Acyl carrier proteins are small, acidic proteins that carry growing acyl chains during fatty acid synthesis. The target here is the acyl carrier protein from Thermomonas, and the binder is a 94-residue minibinder.

Target sequence: MQTTDIFEALSALVVERYGTPATPLEPGTRQSDLAIDSILMLDLLMDIEDRFGFRFRSMELPRDPALSDLVALIESSLAAARPGH

Starting binder sequence: SLLEEMFRALRELIRAIREGASAEEIQEALEKLVDALRKAGADEEEIEEYGEDLVKALAKARRSGAPFSENPEDVEAIGDALMNLFVLIRKQQQ

Computed backbone of the complex, before any changes:
């Protein structure tokens, strides 16, 4: 799954769960920009696992992560789940 | 499966907290999660620590008298405790 495909799928999930934001979602859009609190972020992480078909083994994210940080975490998790990447 | 039970219990707990359910309803949901974690063989010390962190954060938020969303520090503490429980569930995937 390409990075661009991951971002697009993640963006669609965010819109599905939290509605269309006033400005378009970008890789630099942060958790705080979306007004997603820590409780909602956990719900989103669980939805990501279900949507992309993996389970996080490491949850290392910076404070107030951007969508690009989530994409990187998804990429690394998918690579670890699929030998040969 | 037991993993699915743990995640279902966690989702129910999160929902109860976000909807402002009673302390009794939230405690019942937490006990379901704790019971599932114990059945899975999770570390009892971690269960107690993370469960206590959540209970303390919720008690502090309730003393504010406002919905959780009006005090970001309380929401962050609750979220941190819930994240720790999420990570604990993931440890059981071995």
């Amino acid at each position: 799954m390409q990075t661009t495909d991951i971002f697009e799928a993640l963006s669609a999930l965010v819109v599905e769960r939290y509605g269309t934001p006033a400005t378009p979602l970008e890789p630099g859009t942060r958790q705080s920009d979306l007004a997603i609190d820590s409780i909602l972020m956990l719900d989103l992480l669980m939805d990501i696992e279900d949507r992309f078909g993996f389970r996080f083994r490491s949850m290392e994210l910076p404070r107030d992560p951007a969508l690009s940080d989530l994409v990187a975490l998804i990429e690394s998790s998918l690579a670890a789940a699929r030998p040969g990447h | 499966s037991l993993l699915e039970e743990m995640f279902r219990a966690l989702r129910e707990l999160i929902r109860a907290i976000r909807e402002g359910a009673s302390a009794e309803e939230i405690q019942e949901a937490l006990e379901k999660l704790v019971d599932a974690l114990r059945k899975a063989g999770a570390d009892e010390e971690e269960i107690e620590e993370y469960g206590e962190d959540l209970v303390k954060a919720l008690a502090k938020a309730r003393r504010s008298g406002a919905p959780f969303s009006e005090n970001p520090e309380d929401v962050e503490a609750i979220g941190d405790a819930l994240m720790n429980l999420f990570v604990l569930i993931r440890k059981q995937q071995q």

All structures and all effects on binding come from a structure prediction model and its scoring of the interface; none are measured.

In the starting model, the binder lays two helices, its first and its fourth, across a target surface formed by residues 37 to 63. The middle of this surface is oily, with I39, L42, L45 and M46 exposed. Along one side runs a row of acids, D43, D47, E49 and D50, and beyond them lies a loop containing R55, F56, R57 and M59. Binder residues L10, I14, V75, I78, L82, M83 and F86 cover the oily strip. R11 pairs with the acids, E76 hydrogen-bonds to S38, and R90 pairs with E49 while sitting close to the like-charged R55. Each variant below is compared with the template, meaning the best design so far, which at first is this starting binder.

**Variant 1: R11K**

When you put R11K into the binder, predicted affinity for the target holds. Position 11 is on helix 1, facing the target's acids. R11 forms salt bridges with D43, D47 and D50 and lies against M46; K11 keeps all of these except the bridge to D43. The likely reason is that lysine preserves the positive charge. The template stays as it is.

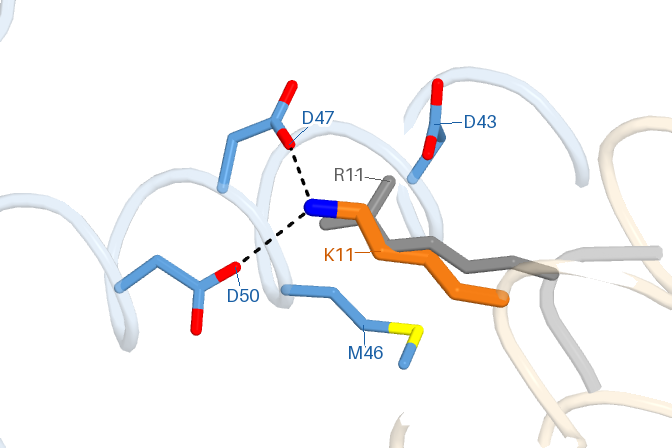
Close-up of R11K with target residues D43, M46, D47 and D50; the old side chain is gray, the new one orange and the target's residues blue. Throughout, dashed lines are the polar contacts of just the one model drawn; the text counts only contacts that most of the models share.

**Variant 2: R11T + G79Y**

Computationally, the binder carrying R11T + G79Y binds far less favorably than the template. R11 again starts with its three salt bridges, while G79, on helix 4, only grazes S38 and I39. Neither new side chain is placed reliably in the model, so the contacts say little about the cause. Threonine has no charge to offer the acids and tyrosine is far bulkier than glycine, but the pair is not separated. Neither mutation is kept.

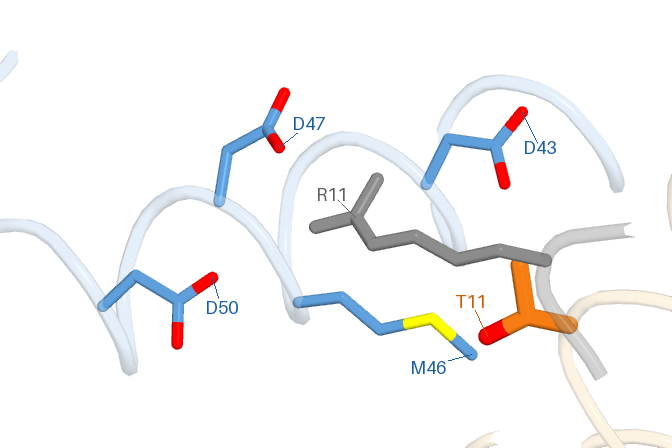
Close-up of R11T with target residues D43, M46, D47 and D50.

**Variant 3: E76D + I78V**

My guess, from the computed result, is that E76D + I78V leaves binding unchanged. Both positions are on helix 4. D76 retains the hydrogen bond that E76 makes to S38, and V78 still rests against I39 as I78 does. Each replacement resembles the original, acid for acid and oily for oily, which probably explains the tie. The template is not changed.

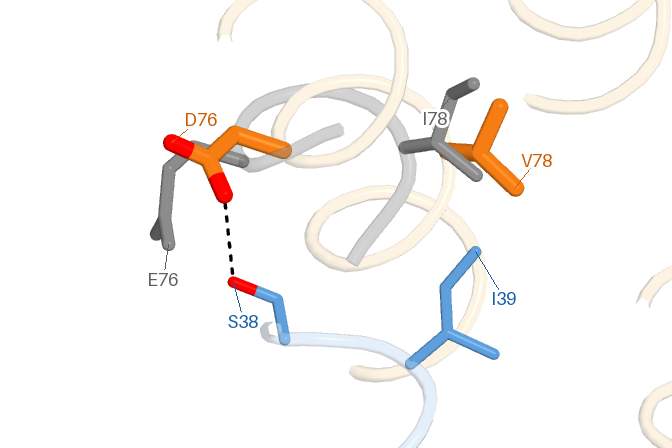
Close-up of E76D + I78V with target residues S38 and I39.

**Variant 4: F7R**

Status of F7R: predicted affinity is greatly improved over the template. F7, on helix 1, only brushes M46 and E49. R7 forms salt bridges with E49 and D50, hydrogen-bonds to the backbone of M46 and lies along R55, despite the like charge there. A positive side chain beside two acids plausibly accounts for the gain. R90 loses its contact with R55 in the same model. F7R is carried forward into the template.

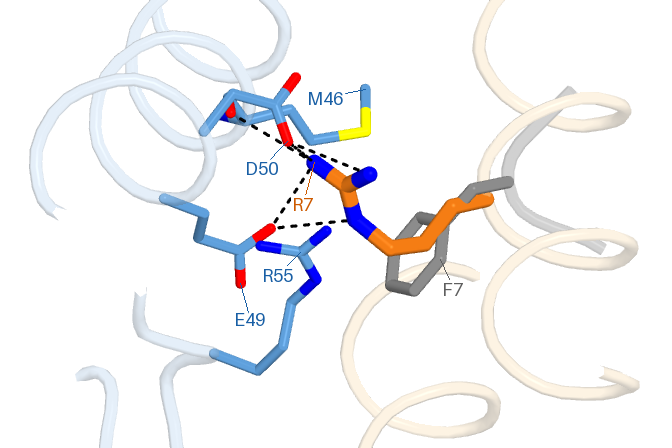
Close-up of F7R with target residues M46, E49, D50 and R55.

**Variant 5: R7Y**

When you put R7Y into the binder, predicted affinity for the target falls steeply. Y7 still lies against R55, but the salt bridges to E49 and D50 and the hydrogen bond to the backbone of M46 are gone. Nearby, E4 loses its salt bridge with R55, and R11 and Q93 each lose a hydrogen bond to the target's backbone. Tyrosine is large but uncharged, so it probably cannot replace what arginine gives these acids. R7 stays.

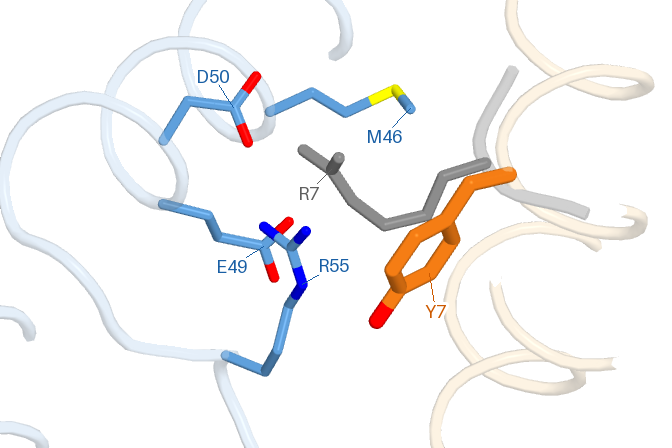
Close-up of R7Y with target residues M46, E49, D50 and R55.

**Variant 6: F68M + E76D**

Computationally, the binder carrying F68M + E76D binds comparably to the template. F68, in a loop, rests against I39, whereas M68 only skims it. D76 again keeps the hydrogen bond to S38. Around them, L82 gains contact with L42 as I14 loses it. The oily cover over this area is rearranged more than removed, which may be why the prediction hardly moves. Neither mutation is adopted.

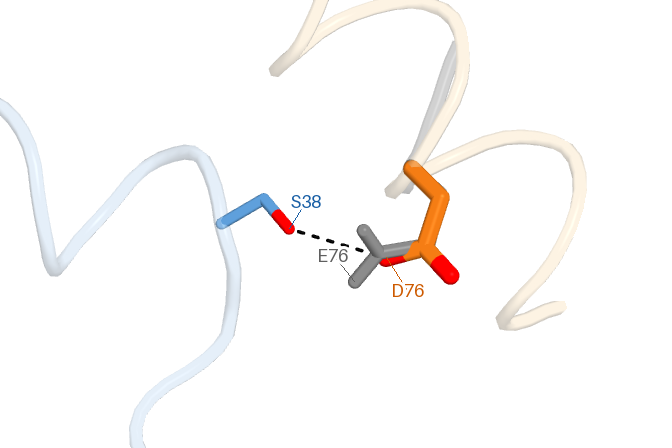
Close-up of E76D with target residue S38.

**Variant 7: R11G**

My guess, again from the computed result, is that R11G weakens binding. In the current template, R11 bridges to D43, D47 and D50 and also hydrogen-bonds to the backbone of D43 and M46. G11 has no side chain and merely grazes M46. The loss of charge opposite three acids is the likely cost. E76 also loses its hydrogen bond to S38. The template keeps R11.

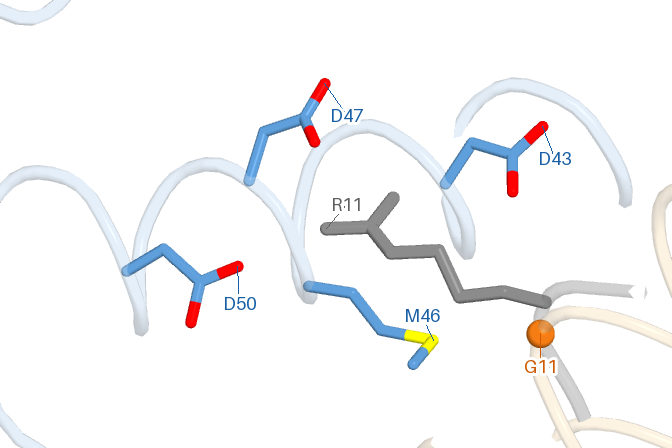
Close-up of R11G with target residues D43, M46, D47 and D50.

**Variant 8: R11Y**

Status of R11Y: predicted affinity is diminished versus the template. Y11 lies against M46, as R11 does, and hydrogen-bonds to D47, but all three salt bridges disappear. R90 picks up a contact with M59, which does not make up the difference. The likely reason is that one polar group is a poor exchange for a positive charge among acids. R11 remains.

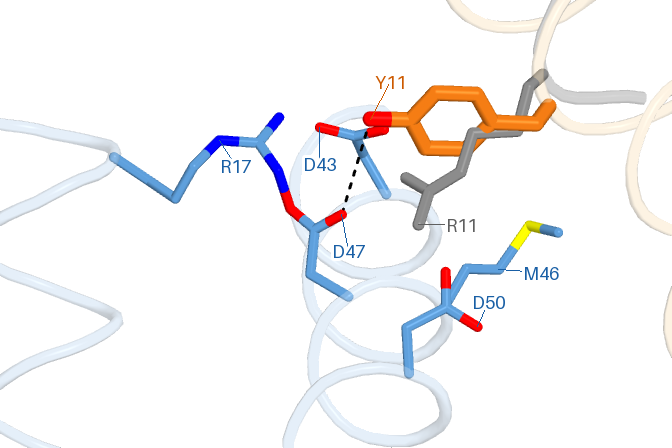
Close-up of R11Y with target residues R17, D43, M46, D47 and D50.

**Variant 9: I78V**

When you put I78V into the binder, predicted affinity for the target holds. This variant tests the helix 4 mutation alone. V78 rests against I39, just as I78 does, and no other contact changes. Valine is slightly smaller but equally oily, which is probably enough here. The template keeps I78.

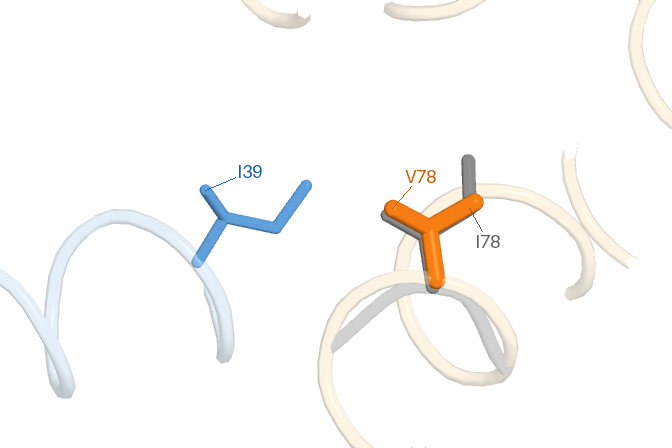
Close-up of I78V with target residue I39.

**Variant 10: E4Q**

Computationally, the binder carrying E4Q binds less favorably than the template. E4, near the start of helix 1, forms a salt bridge with R55; Q4 makes no steady contact with the target. A hydrogen bond to the backbone of F56 passes from Q93 to R90, so that interaction is not lost overall. Removing the negative charge that faces R55 is the likely cause. E4 is retained.

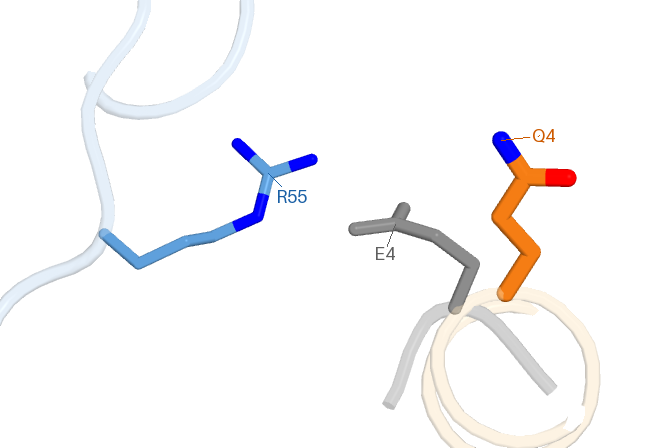
Close-up of E4Q with target residue R55.

**Variant 11: R90I**

My guess, based on the prediction, is that R90I strengthens binding. R90, near the end of helix 4, now touches only F56. I90 reaches F56, R57 and M59. An oily side chain probably suits F56 and M59 better than a charged one does. Elsewhere the changes are mixed: E76 gains a salt bridge with R63, while R7 loses its bridge to D50 and its hydrogen bond to the backbone of M46. R90I joins the template.

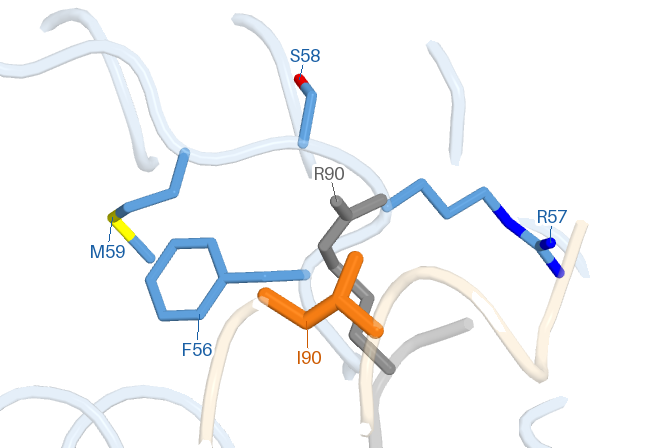
Close-up of R90I with target residues F56, R57, S58 and M59.

**Variant 12: V75T + M83F**

Status of V75T + M83F: predicted affinity is retained from the template. Both positions are on helix 4. T75 touches D37 and I39 exactly as V75 does, and F83 keeps the contact with L42 while adding M59. F86 gives up M59 at the same time, so the added contact is partly a trade, which may explain the tie. The two mutations are not separated, and neither is kept.

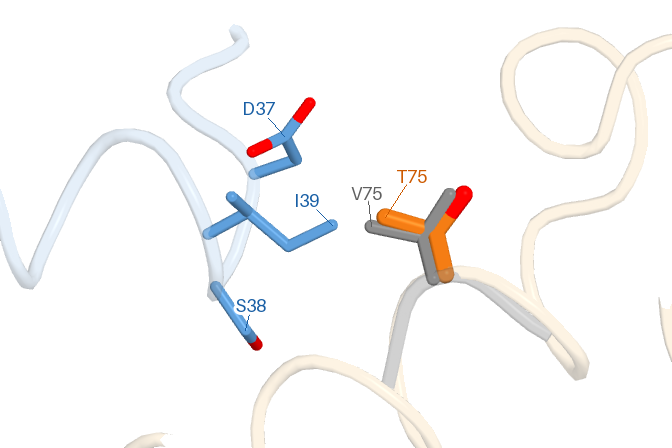
Close-up of V75T with target residues D37, S38 and I39.

**Variant 13: E4H + Q93I**

When you put E4H + Q93I into the binder, predicted affinity for the target rises. H4 loses the salt bridge to R55 and makes no steady contact. I93, in the loop after helix 4, exchanges a hydrogen bond to the backbone of F56 for contact with R57. L3 now touches R55, and R7 regains D50 and the backbone of M46. Those regained polar contacts may help, but the contacts do not show which mutation matters. Both enter the template.

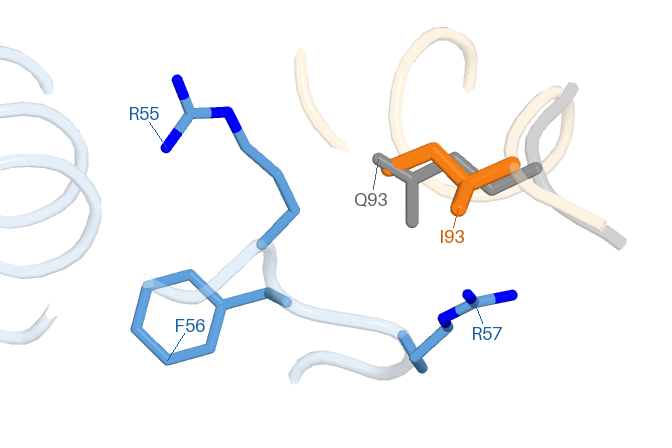
Close-up of Q93I with target residues R55, F56 and R57.

**Variant 14: R11H**

Computationally, the binder carrying R11H binds less favorably than the template. H11 stays against M46 but loses every salt bridge to D43, D47 and D50, along with the hydrogen bond to the backbone of D43. Histidine is smaller than arginine and often uncharged, so it is probably a weak partner for these acids. R11 is kept.

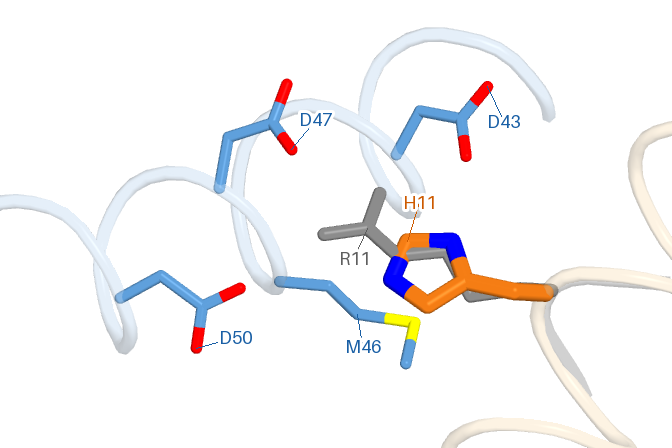
Close-up of R11H with target residues D43, M46, D47 and D50.

**Variant 15: I78L**

My guess, from the computed tie, is that I78L leaves binding unchanged. L78 rests against I39 as I78 does, while I93 loses its contact with R57. Leucine and isoleucine are alike in size and oiliness, which probably explains the result. I78 stays in the template.

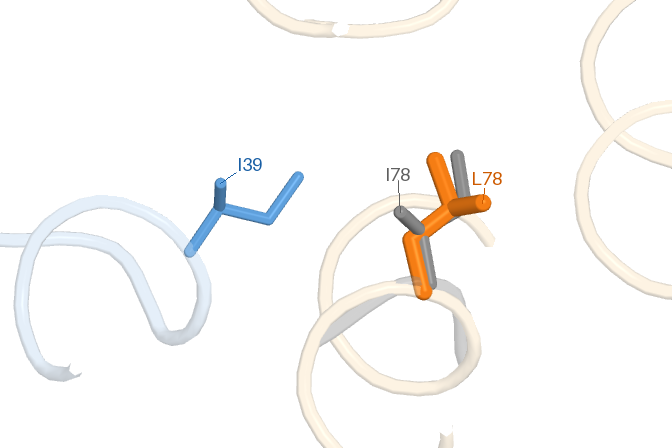
Close-up of I78L with target residue I39.

**Variant 16: L10D + F86W**

Status of L10D + F86W: predicted affinity is greatly diminished versus the template. L10, on helix 1, rests against M46; D10 has no steady contact. On helix 4, W86 keeps most of what F86 touches, exchanging F56 for E49. R7 also loses its bridge to D50. Placing an acid where an oily residue met M46 is a plausible cost, but the two mutations are not tested apart. Neither is adopted.

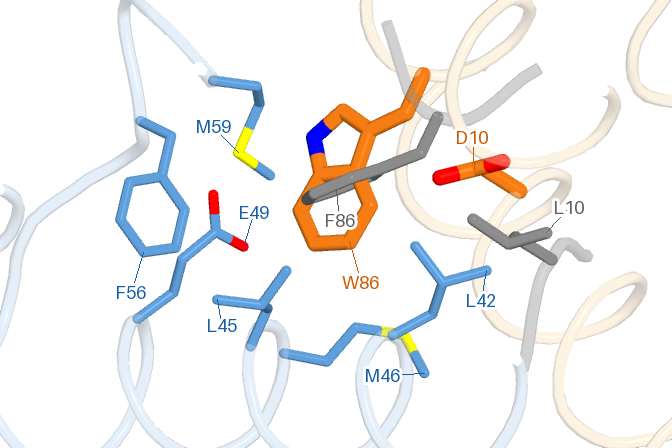
Close-up of L10D + F86W with target residues L42, L45, M46, E49, F56 and M59.

**The final design**

The best design is therefore the starting binder with E4H + F7R + R90I + Q93I, and it is predicted to bind far better than the start.

Final binder sequence: SLLHEMRRALRELIRAIREGASAEEIQEALEKLVDALRKAGADEEEIEEYGEDLVKALAKARRSGAPFSENPEDVEAIGDALMNLFVLIIKQIQ

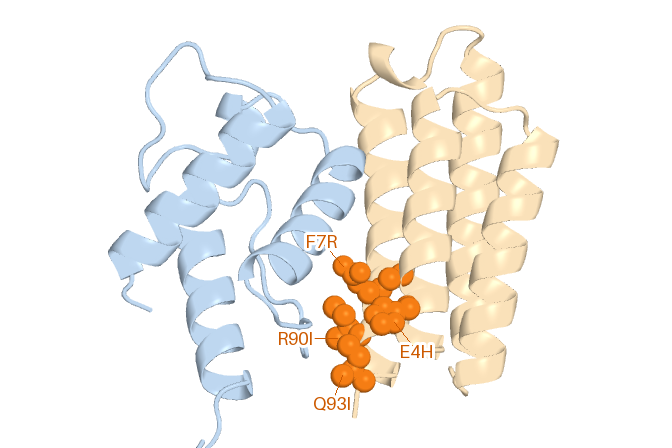
The whole final complex, with the target pale blue, the binder pale orange and the side chains that differ from the start shown as orange spheres.

**What this target wants from a binder**

The predictions favor positive charge on helix 1, facing the target's acids. At position 7, arginine is favored over both phenylalanine and tyrosine, and it pairs with E49 and D50. At position 11, arginine pairs with D43, D47 and D50. Lysine does about as well there in the starting binder, while glycine, tyrosine and histidine all do worse, so a lasting positive charge is the safest choice.

The oily strip needs oily partners. Position 78, against I39, accepts isoleucine, valine or leucine with little predicted difference. L10, I14, L82, M83 and F86 cover L42, M46 and their neighbors. An acid at position 10 is best avoided, though that warning rests on a paired variant. Position 76 appears to accept either acid, since aspartate keeps the hydrogen bond to S38 in both pairs that include it.

At the far end of helix 4, isoleucine at position 90 is favored over arginine, against F56 and M59. Isoleucine at 93 comes with a gain, but only alongside E4H. Position 4 remains unsettled: losing its acid is costly in E4Q, yet histidine is present in the best design. A careful next design would keep the two arginines and the oily core, and test positions 4 and 93 separately.